Side-chain edits in a minibinder against a DNA-directed DNA polymerase

The site on this DNA-directed DNA polymerase posed a mixed chemical problem: a strand edge with backbone groups available for hydrogen bonding lay beside nonpolar helical side chains, bordered by polar and charged loops. A 66-residue minibinder had to accommodate all three. All structures and outcomes described here were computed rather than measured, and real binding may differ.

Target sequence: MNWLQRCYWYYKLKGSPYRPLFSYVHKGRYVAIDCETTGLNPNTAEIITIAAAEIIDNQILTSQSFHIKLKAPKSLNANSIKIHQIRHSDLEDGLNEKQAITQLLEFVGNKPLVGYHIRYDKKILDIACKRHLGFPMPNPIIEVSELYYDMLVKHLPNAYFDLSLEAICNHLDIPTDNKHDALQDAICAAIVFVRLKRGSLPSLSVPSRRENHSQRT

Starting binder: MTLDEIKREARAAGLRAEENRNSRGEPQVTVAMQDRSIQVMIDEGSLTDDQVRYLIRSLAHIAAPQ

A model of the two together, with the target as the first chain:
């Protein structure tokens, strides 16, 4: 959300308890977030779980108050179950989408959101905000793979970089596992973020630069 | 894991671990690298045992000088 859009909503929401979401964003405070969702299309995907952890400067605060499950979404199917390892019955006592987005906004406030592949999650959350509350989700986002890329390209401007979470974690000496745990993934993104803010990177054996034009578009 | 167990495992991995209170006055453990460049504040009962061990391993591996 650009500065003009933020100002517009700040004035439009006069008297609303949601007005502070559009106020000035202070540096040094962030929320690491991860969502589990159905499908790959953010316009039709539904949220299954949301996990978040607060970051203050170099401190990661683990709060169990933000790891929530939603009621089984209409788009949950066998393929989504296999990918997420979550069954329909596991979600029957979860929150509805309005309850979940309301509680998320209360937890995050106006802080920037930190994550891996966070643009997808932010799009789904933005649609949910508009649907239930009538305004877009104003929080800035920080993609840890972009931070990582930006630091590498300063030193190796023509090299190819593997931007998978596994490759990033391996380079930063952060262990990975294959458990599908939204809170652990949010915390992993927080560790990556704080580690990258420290500035120095371990030595990297990077593949030689690419000479061919890719036809990957 | 109890806060005492978290402190013992973090210290065994070469990390700092100190008990303090969060902003609500509740007990927590701060697990940190020796230079305090990364710190994690863990409330009692906020994480599973596996999640706590993941955090400890992560910080200990980052702290290794090689």
């Amino acid at each position: 959300m650009n500065w003009l859009q933020r100002c517009y909503w700040y004035y439009k929401l006069k008297g609303s308890p949601y007005r502070p979401l559009f106020s000035y964003v202070h540096k040094g405070r962030y929320v690491a977030i991860d969502c589990e969702t159905t499908g790959l299309n953010p316009n039709t995907a539904e949220i299954i779980t949301i996990a978040a952890a607060e970051i203050i400067d170099n401190q990661i605060l683990t709060s169990q108050s933000f790891h929530i499950k939603l009621k089984a979404p209409k788009s949950l199917n066998a393929n989504s179950i296999k990918i997420h390892q979550i069954r329909h019955s596991d979600l029957e006592d979860g929150l509805n989408e309005k309850q979940a987005i309301t509680q998320l906004l209360e937890f995050v406030g106006n802080k920037p959101l930190v994550g891996y592949h966070i643009r997808y999650d932010k799009k789904i959350l933005d649609i949910a905000c508009k649907r239930h509350l009538g305004f877009p989700m104003p929080n800035p986002i920080i993609e840890v793979s972009e931070l990582y890329y930006d630091m590498l390209v300063k030193h190796l401007p023509n090299a190819y970089f593997d931007l998978s979470l596994e490759a990033i974690c391996n380079h930063l000496d952060i262990p990975t596992d294959n458990k599908h745990d939204a809170l652990q993934d949010a915390i992993c993104a927080a560790i990556v973020f704080v580690r990258l803010k420290r500035g120095s990177l371990p030595s990297l054996s990077v593949p030689s630069r690419r000479e061919n034009h890719s036809q990957r578009t | 894991m109890t806060l005492d167990e978290i402190k013992r495992e973090a210290r065994a991995a070469g990390l700092r671990a100190e008990e303090n209170r969060n902003s609500r006055g509740e007990p927590q453990v701060t697990v940190a690298m020796q230079d305090r460049s990364i710190q994690v504040m863990i409330d009692e009962g906020s994480l599973t045992d596996d999640q706590v061990r993941y955090l400890i391993r992560s910080l200990a591996h980052i702290a290794a000088p090689q």

In the starting model, Q39 and M41 of the binder's third strand paired with the target backbone at N58, I60 and T62. The binder's second helix lay across target I174, P175, Q184 and I187. Each variant was made from, and compared with, the best design so far, called the template.

The binder with S58H was predicted to be a far weaker hit than the template. Binder S58, in the second helix, had only grazed target D173, I174, P175 and I191. With histidine, the binder could not be placed reliably, so its new contacts were unknown. The ring may have needed more room than the site offered.

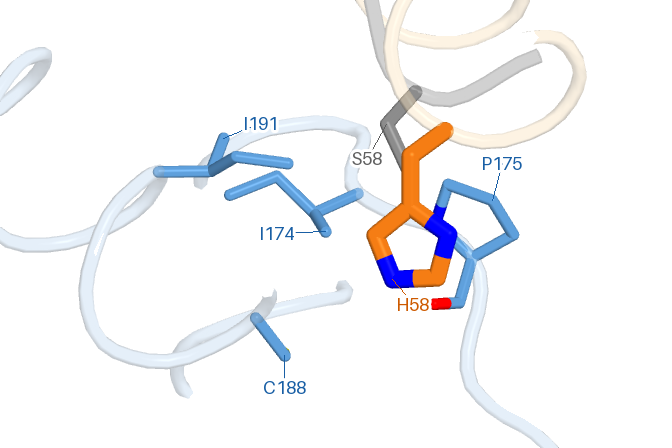
S58H, with the old side chain in gray, the new one in orange, and target I174, P175, C188 and I191 in blue. These views use one predicted model apiece and draw its polar contacts as dashes; the discussion ignores those that don't recur across predictions.

Once Y54V was made, the binder was expected to grip the target more loosely. This second-helix tyrosine had hydrogen-bonded to the backbone of target P175 and rested against target Q184 and C188. Valine kept only the Q184 contact. Its short reach, and the poor fit of a beta-branched residue in a helix, could both have contributed.

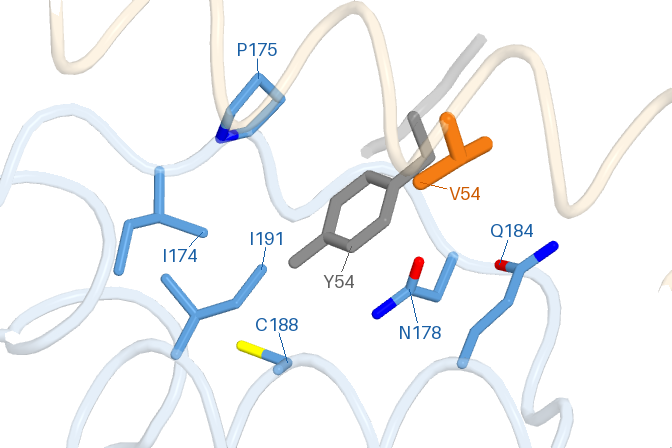
Y54V among target residues including P175, Q184 and C188.

R36K was predicted to be affinity-neutral, and the template was retained. This binder loop residue hydrogen-bonded to target N58 through its backbone, which lysine did just as arginine had, while also preserving the positive charge.

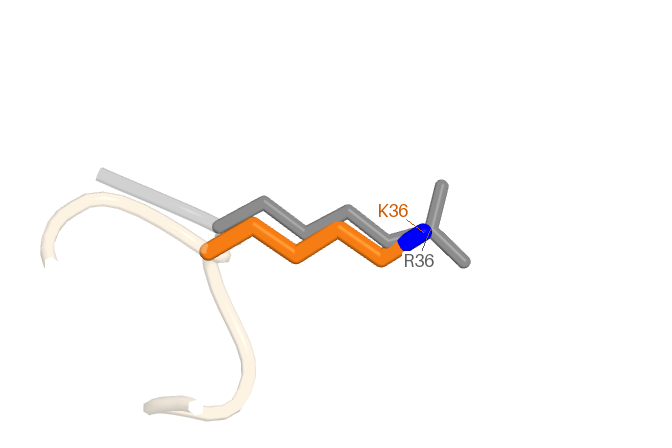
R36K, with no target residue near enough to be drawn.

Following P65A, the modelled complex showed improved binding, and this variant became the template. Proline, near the end of the binder's second helix, had made no lasting contact, whereas alanine settled against target D173. Binder I62 also gained contact with target R195, while binder Y54 lost its packing against target C188. Alanine restores the backbone NH that proline lacks, so a more regular helix end may have favored the new contacts.

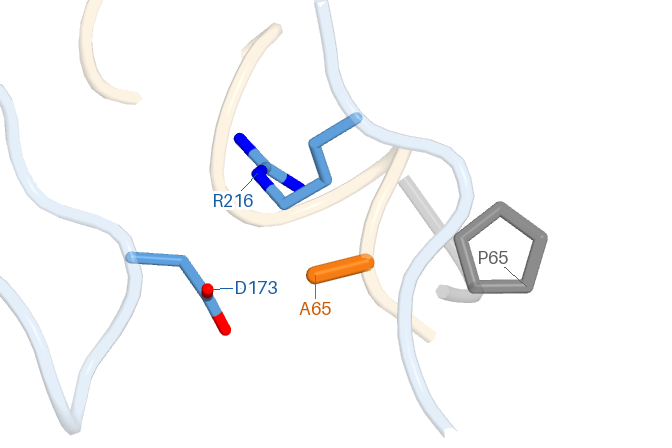
P65A in superimposed binders, beside target D173 and R216.

Upon Y54Q, the complex was predicted to form about as readily, and tyrosine was kept. In this template, binder Y54 packed only against target Q184. Glutamine lightly brushed target P175, D177 and Q184, and binder L55 lost contact with target I187. The aromatic ring thus seemed dispensable here. Glutamine is longer and better suited to a helix than valine, although the two were tested on different templates.

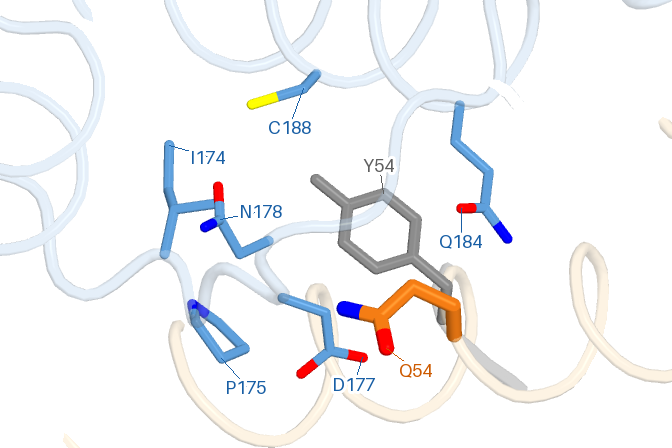
Y54Q near target P175, D177, Q184 and C188.

Following L47F, the target was predicted to be bound far worse than by the template. Leucine, in the loop before the binder's second helix, had touched target T62. Phenylalanine reached target L183 and I187 as well. Binder Y54 gained a hydrogen bond to the target P175 backbone, while binder S46 lost its bond to target T62. These contacts did not explain so large a decline, though fitting the rigid ring may have strained the loop.

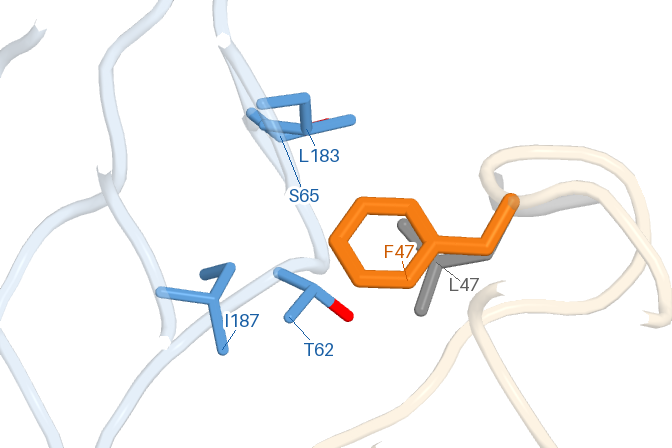
L47F beside target T62, S65, L183 and I187.

The binder with S58E was computed to be a much weaker hit. Where serine had made only glancing contact, glutamate pressed against target I174 and P175. Binder Y54 gained a hydrogen bond to target H180, and binder S46 lost its bond to target T62. Placing a carboxylate against nonpolar groups is costly, and together with S58H the result suggested that this position needed a small residue.

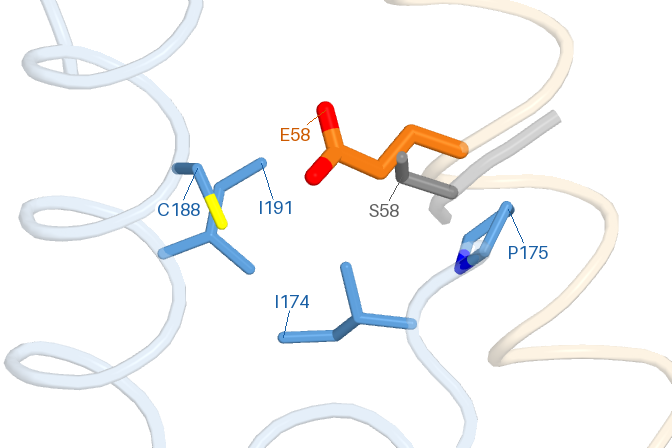
S58E with target I174, P175, C188 and I191.

Once H61S was made, the binder was expected to grip the target more tightly, and the edit was carried forward. Histidine, in the second helix, had hydrogen-bonded to the backbone of target D173 and leaned on target D173 and P175. Serine kept the hydrogen bond with less bulk. Binder Y54 regained its bond to the target P175 backbone and its packing against target C188, although binder R57 lost a salt bridge to target D177. The smaller side chain may have let the helix seat better.

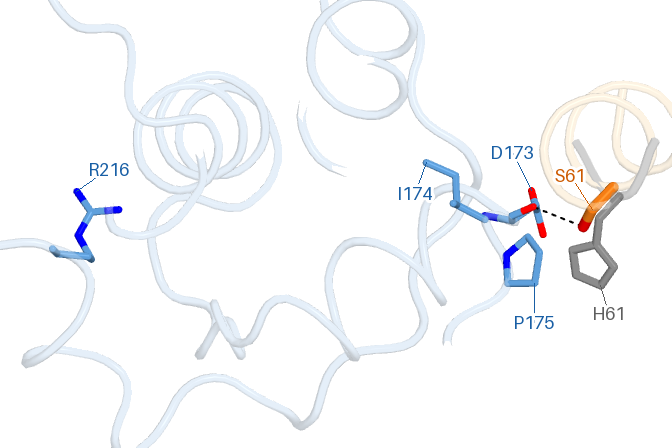
H61S near target D173, I174 and P175.

S37A was classed as affinity-neutral in the prediction and was not adopted. Serine, in the loop before the binder's third strand, had hydrogen-bonded to target R198 and, through its backbone, to target N58. Alanine retained only the backbone bond, which implied that the hydroxyl contributed little.

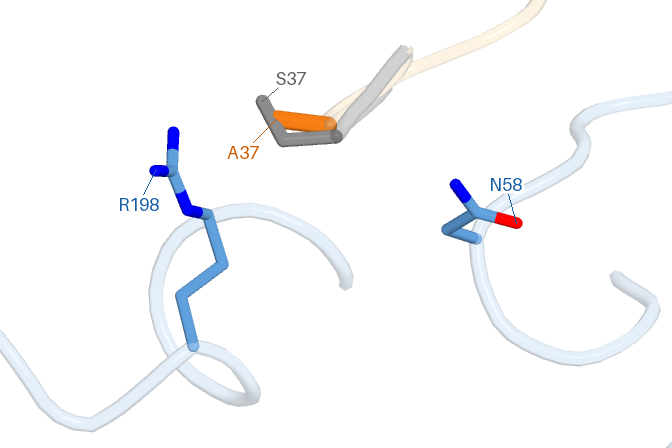
S37A beside target N58 and R198.

Following S37T, the modelled complex showed essentially unchanged binding, so serine stayed. Threonine preserved the backbone bond to target N58 but, despite having a hydroxyl, did not reproduce the bond to target R198. That interaction again appeared expendable.

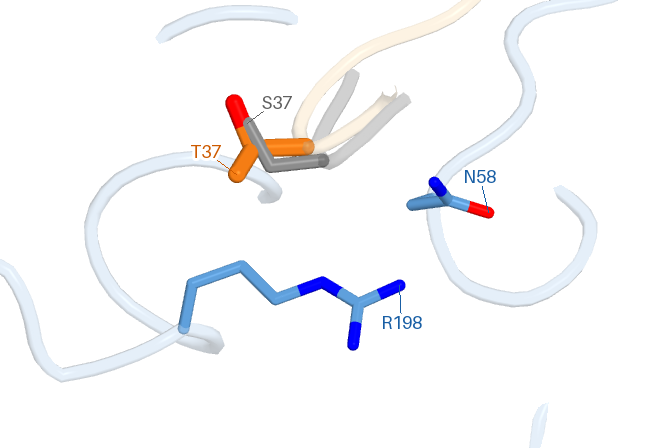
S37T with target N58 and R198.

Upon S37E, the complex was expected to form about as readily as with the template, which was retained. Glutamate kept the backbone bond to target N58, lay against target R198 instead of hydrogen-bonding to it, and formed a salt bridge with target R195. Binder R57 regained its salt bridge to target D177, while binder I38 lost contact with target V194. The new charge pairs may have repaid little more than the cost of shedding water and losing that packing.

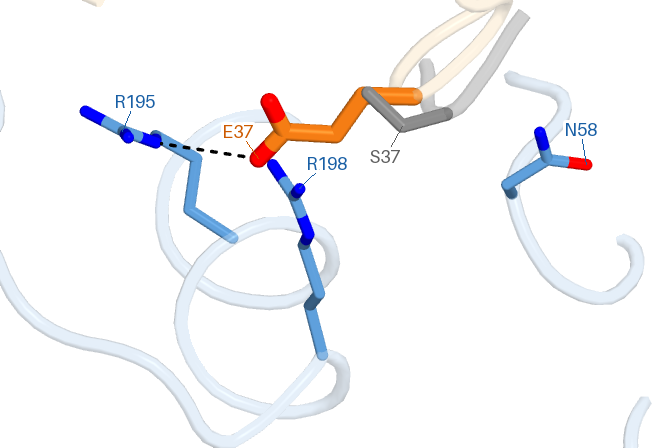
S37E near target N58, R195 and R198.

Following S23N, the target was predicted to be bound about as well as before, and the edit was set aside. Serine in this binder loop had only skimmed target Q64, and asparagine found no consistent partner. Little interaction was therefore at stake.

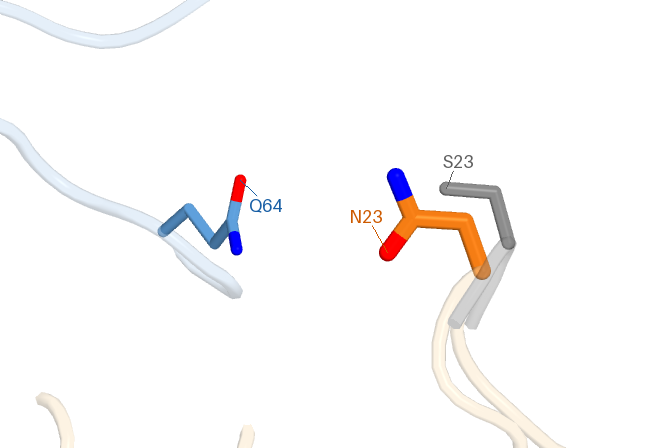
S23N and target Q64.

The binder with I42H was a weaker predicted hit than the template. Isoleucine, in the third strand, had scarcely reached target T62. Histidine hydrogen-bonded to that threonine, while binder S46 lost its own bond to it. This exchange did not clearly account for the decline, but replacing a nonpolar, strand-favoring residue may have unsettled the binder's structure.

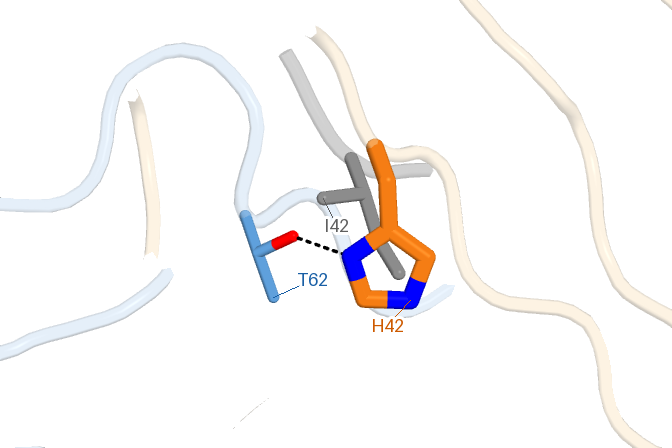
I42H beside target T62.

Once L55R was made, the binder was expected to hold the target far more loosely. This second-helix leucine had packed against target I187. Arginine kept that contact, reached target T62 and hydrogen-bonded to target Q184. Elsewhere, hydrogen bonds appeared from binder S23 to target Q64 and from binder Q28 and M41 to target S63. However, binder S46 and L47 lost their contacts with target T62, as did binder Y54 with target C188. The cost of burying a charge beside nonpolar residues probably outweighed the added bonds.

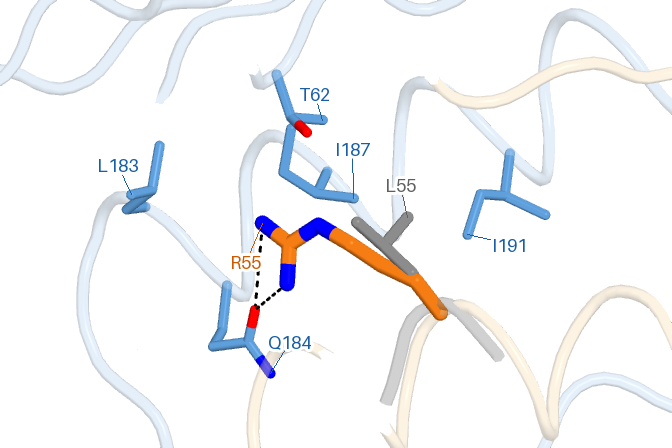
L55R among target T62, L183, Q184, I187 and I191.

V40R was predicted to be strongly affinity-reducing. Valine sat in the binder's third strand, between the residues that paired with the target backbone, and contacted target I60. The arginine variant gave no dependable arrangement of the complex. A long, charged side chain was plausibly incompatible with this nonpolar spot and with the strand pairing around it.

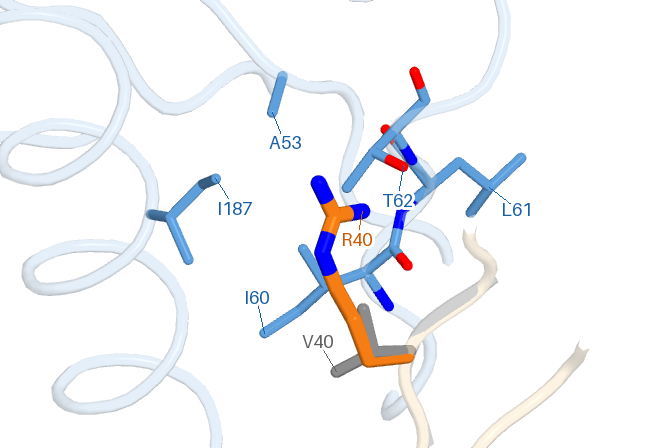
V40R overlaid on the template's pose, near target I60, L61, T62 and I187.

Following D43G, the complex showed improved binding in the prediction, and the variant became the template. Aspartate, in the loop after the binder's third strand, had rested on target S63, which glycine hardly touched. Binder Q28 now packed against and hydrogen-bonded to that serine, and binder M41 formed a backbone-to-backbone bond with it. Removing the side chain, or freeing the backbone, may have allowed the strand pairing to extend. The bond from binder S46 to target T62 was lost here too, so its loss alone was unlikely to explain the earlier declines.

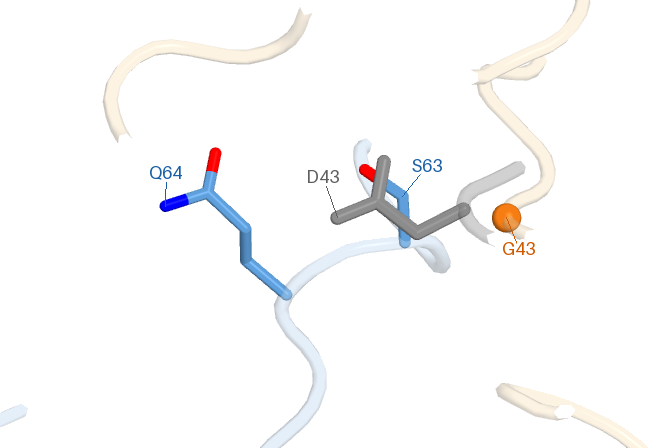
D43G beside target S63 and Q64.

Upon I62R, the complex was predicted to form less readily, and isoleucine was kept. In the binder's second helix, it had packed against target I174 and R195. Arginine gave up both contacts and made a backbone hydrogen bond to target D173. Binder V40 gained contact with target T62 and binder S58 a backbone bond to target R195, but binder S37 lost its bond to target R198 and binder A65 its contact with target D173. Lost nonpolar packing, and perhaps a positive charge near target R195, offered the likeliest explanation.

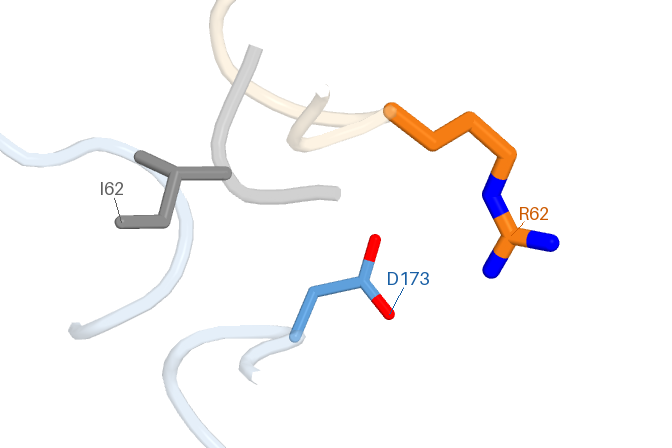
I62R in superimposed binders, beside target D173.

The best design overall carried D43G/H61S/P65A and was predicted to bind far better than the starting binder, with a confidently modelled interface.

Final binder: MTLDEIKREARAAGLRAEENRNSRGEPQVTVAMQDRSIQVMIGEGSLTDDQVRYLIRSLASIAAAQ

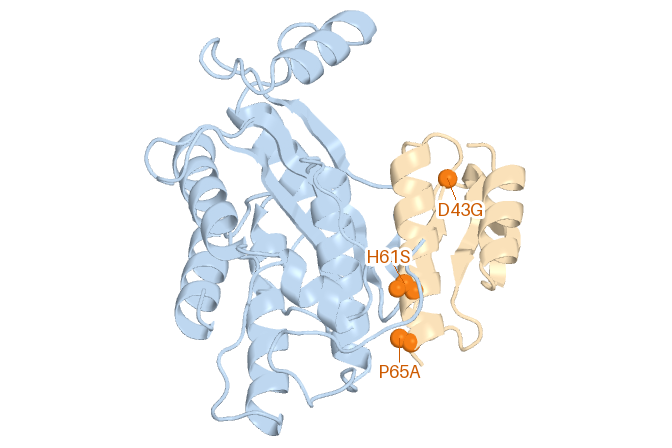
The whole final complex, with the target in pale blue, the binder in pale orange and the side chains that differ from the start as orange spheres.

Taken together, the predictions favored a binder that paired its backbone with the target's strand edge through Q39 and M41 and covered the neighboring surface with aliphatic side chains. Binder V40 met target I60, binder L47 and L55 met target I187, and binder I62 met target I174 and R195. Binder I38 added packing, and binder D50 and Q51 made polar links to target K179 and D181, respectively, although these positions were not varied.

Around that core, the predictions favored small binder residues: glycine at 43, serine at 58 and 61, and alanine rather than proline at 65. Binder position 54 accepted tyrosine or glutamine, and positions 23, 36 and 37 were indifferent to the edits tried. The binder changes to avoid were arginine at 40, 55 or 62, histidine or glutamate at 58, phenylalanine at 47, histidine at 42 and valine at 54. Added contacts did not by themselves improve predicted binding, which appeared to depend more on matching each side chain's size and polarity to its surroundings.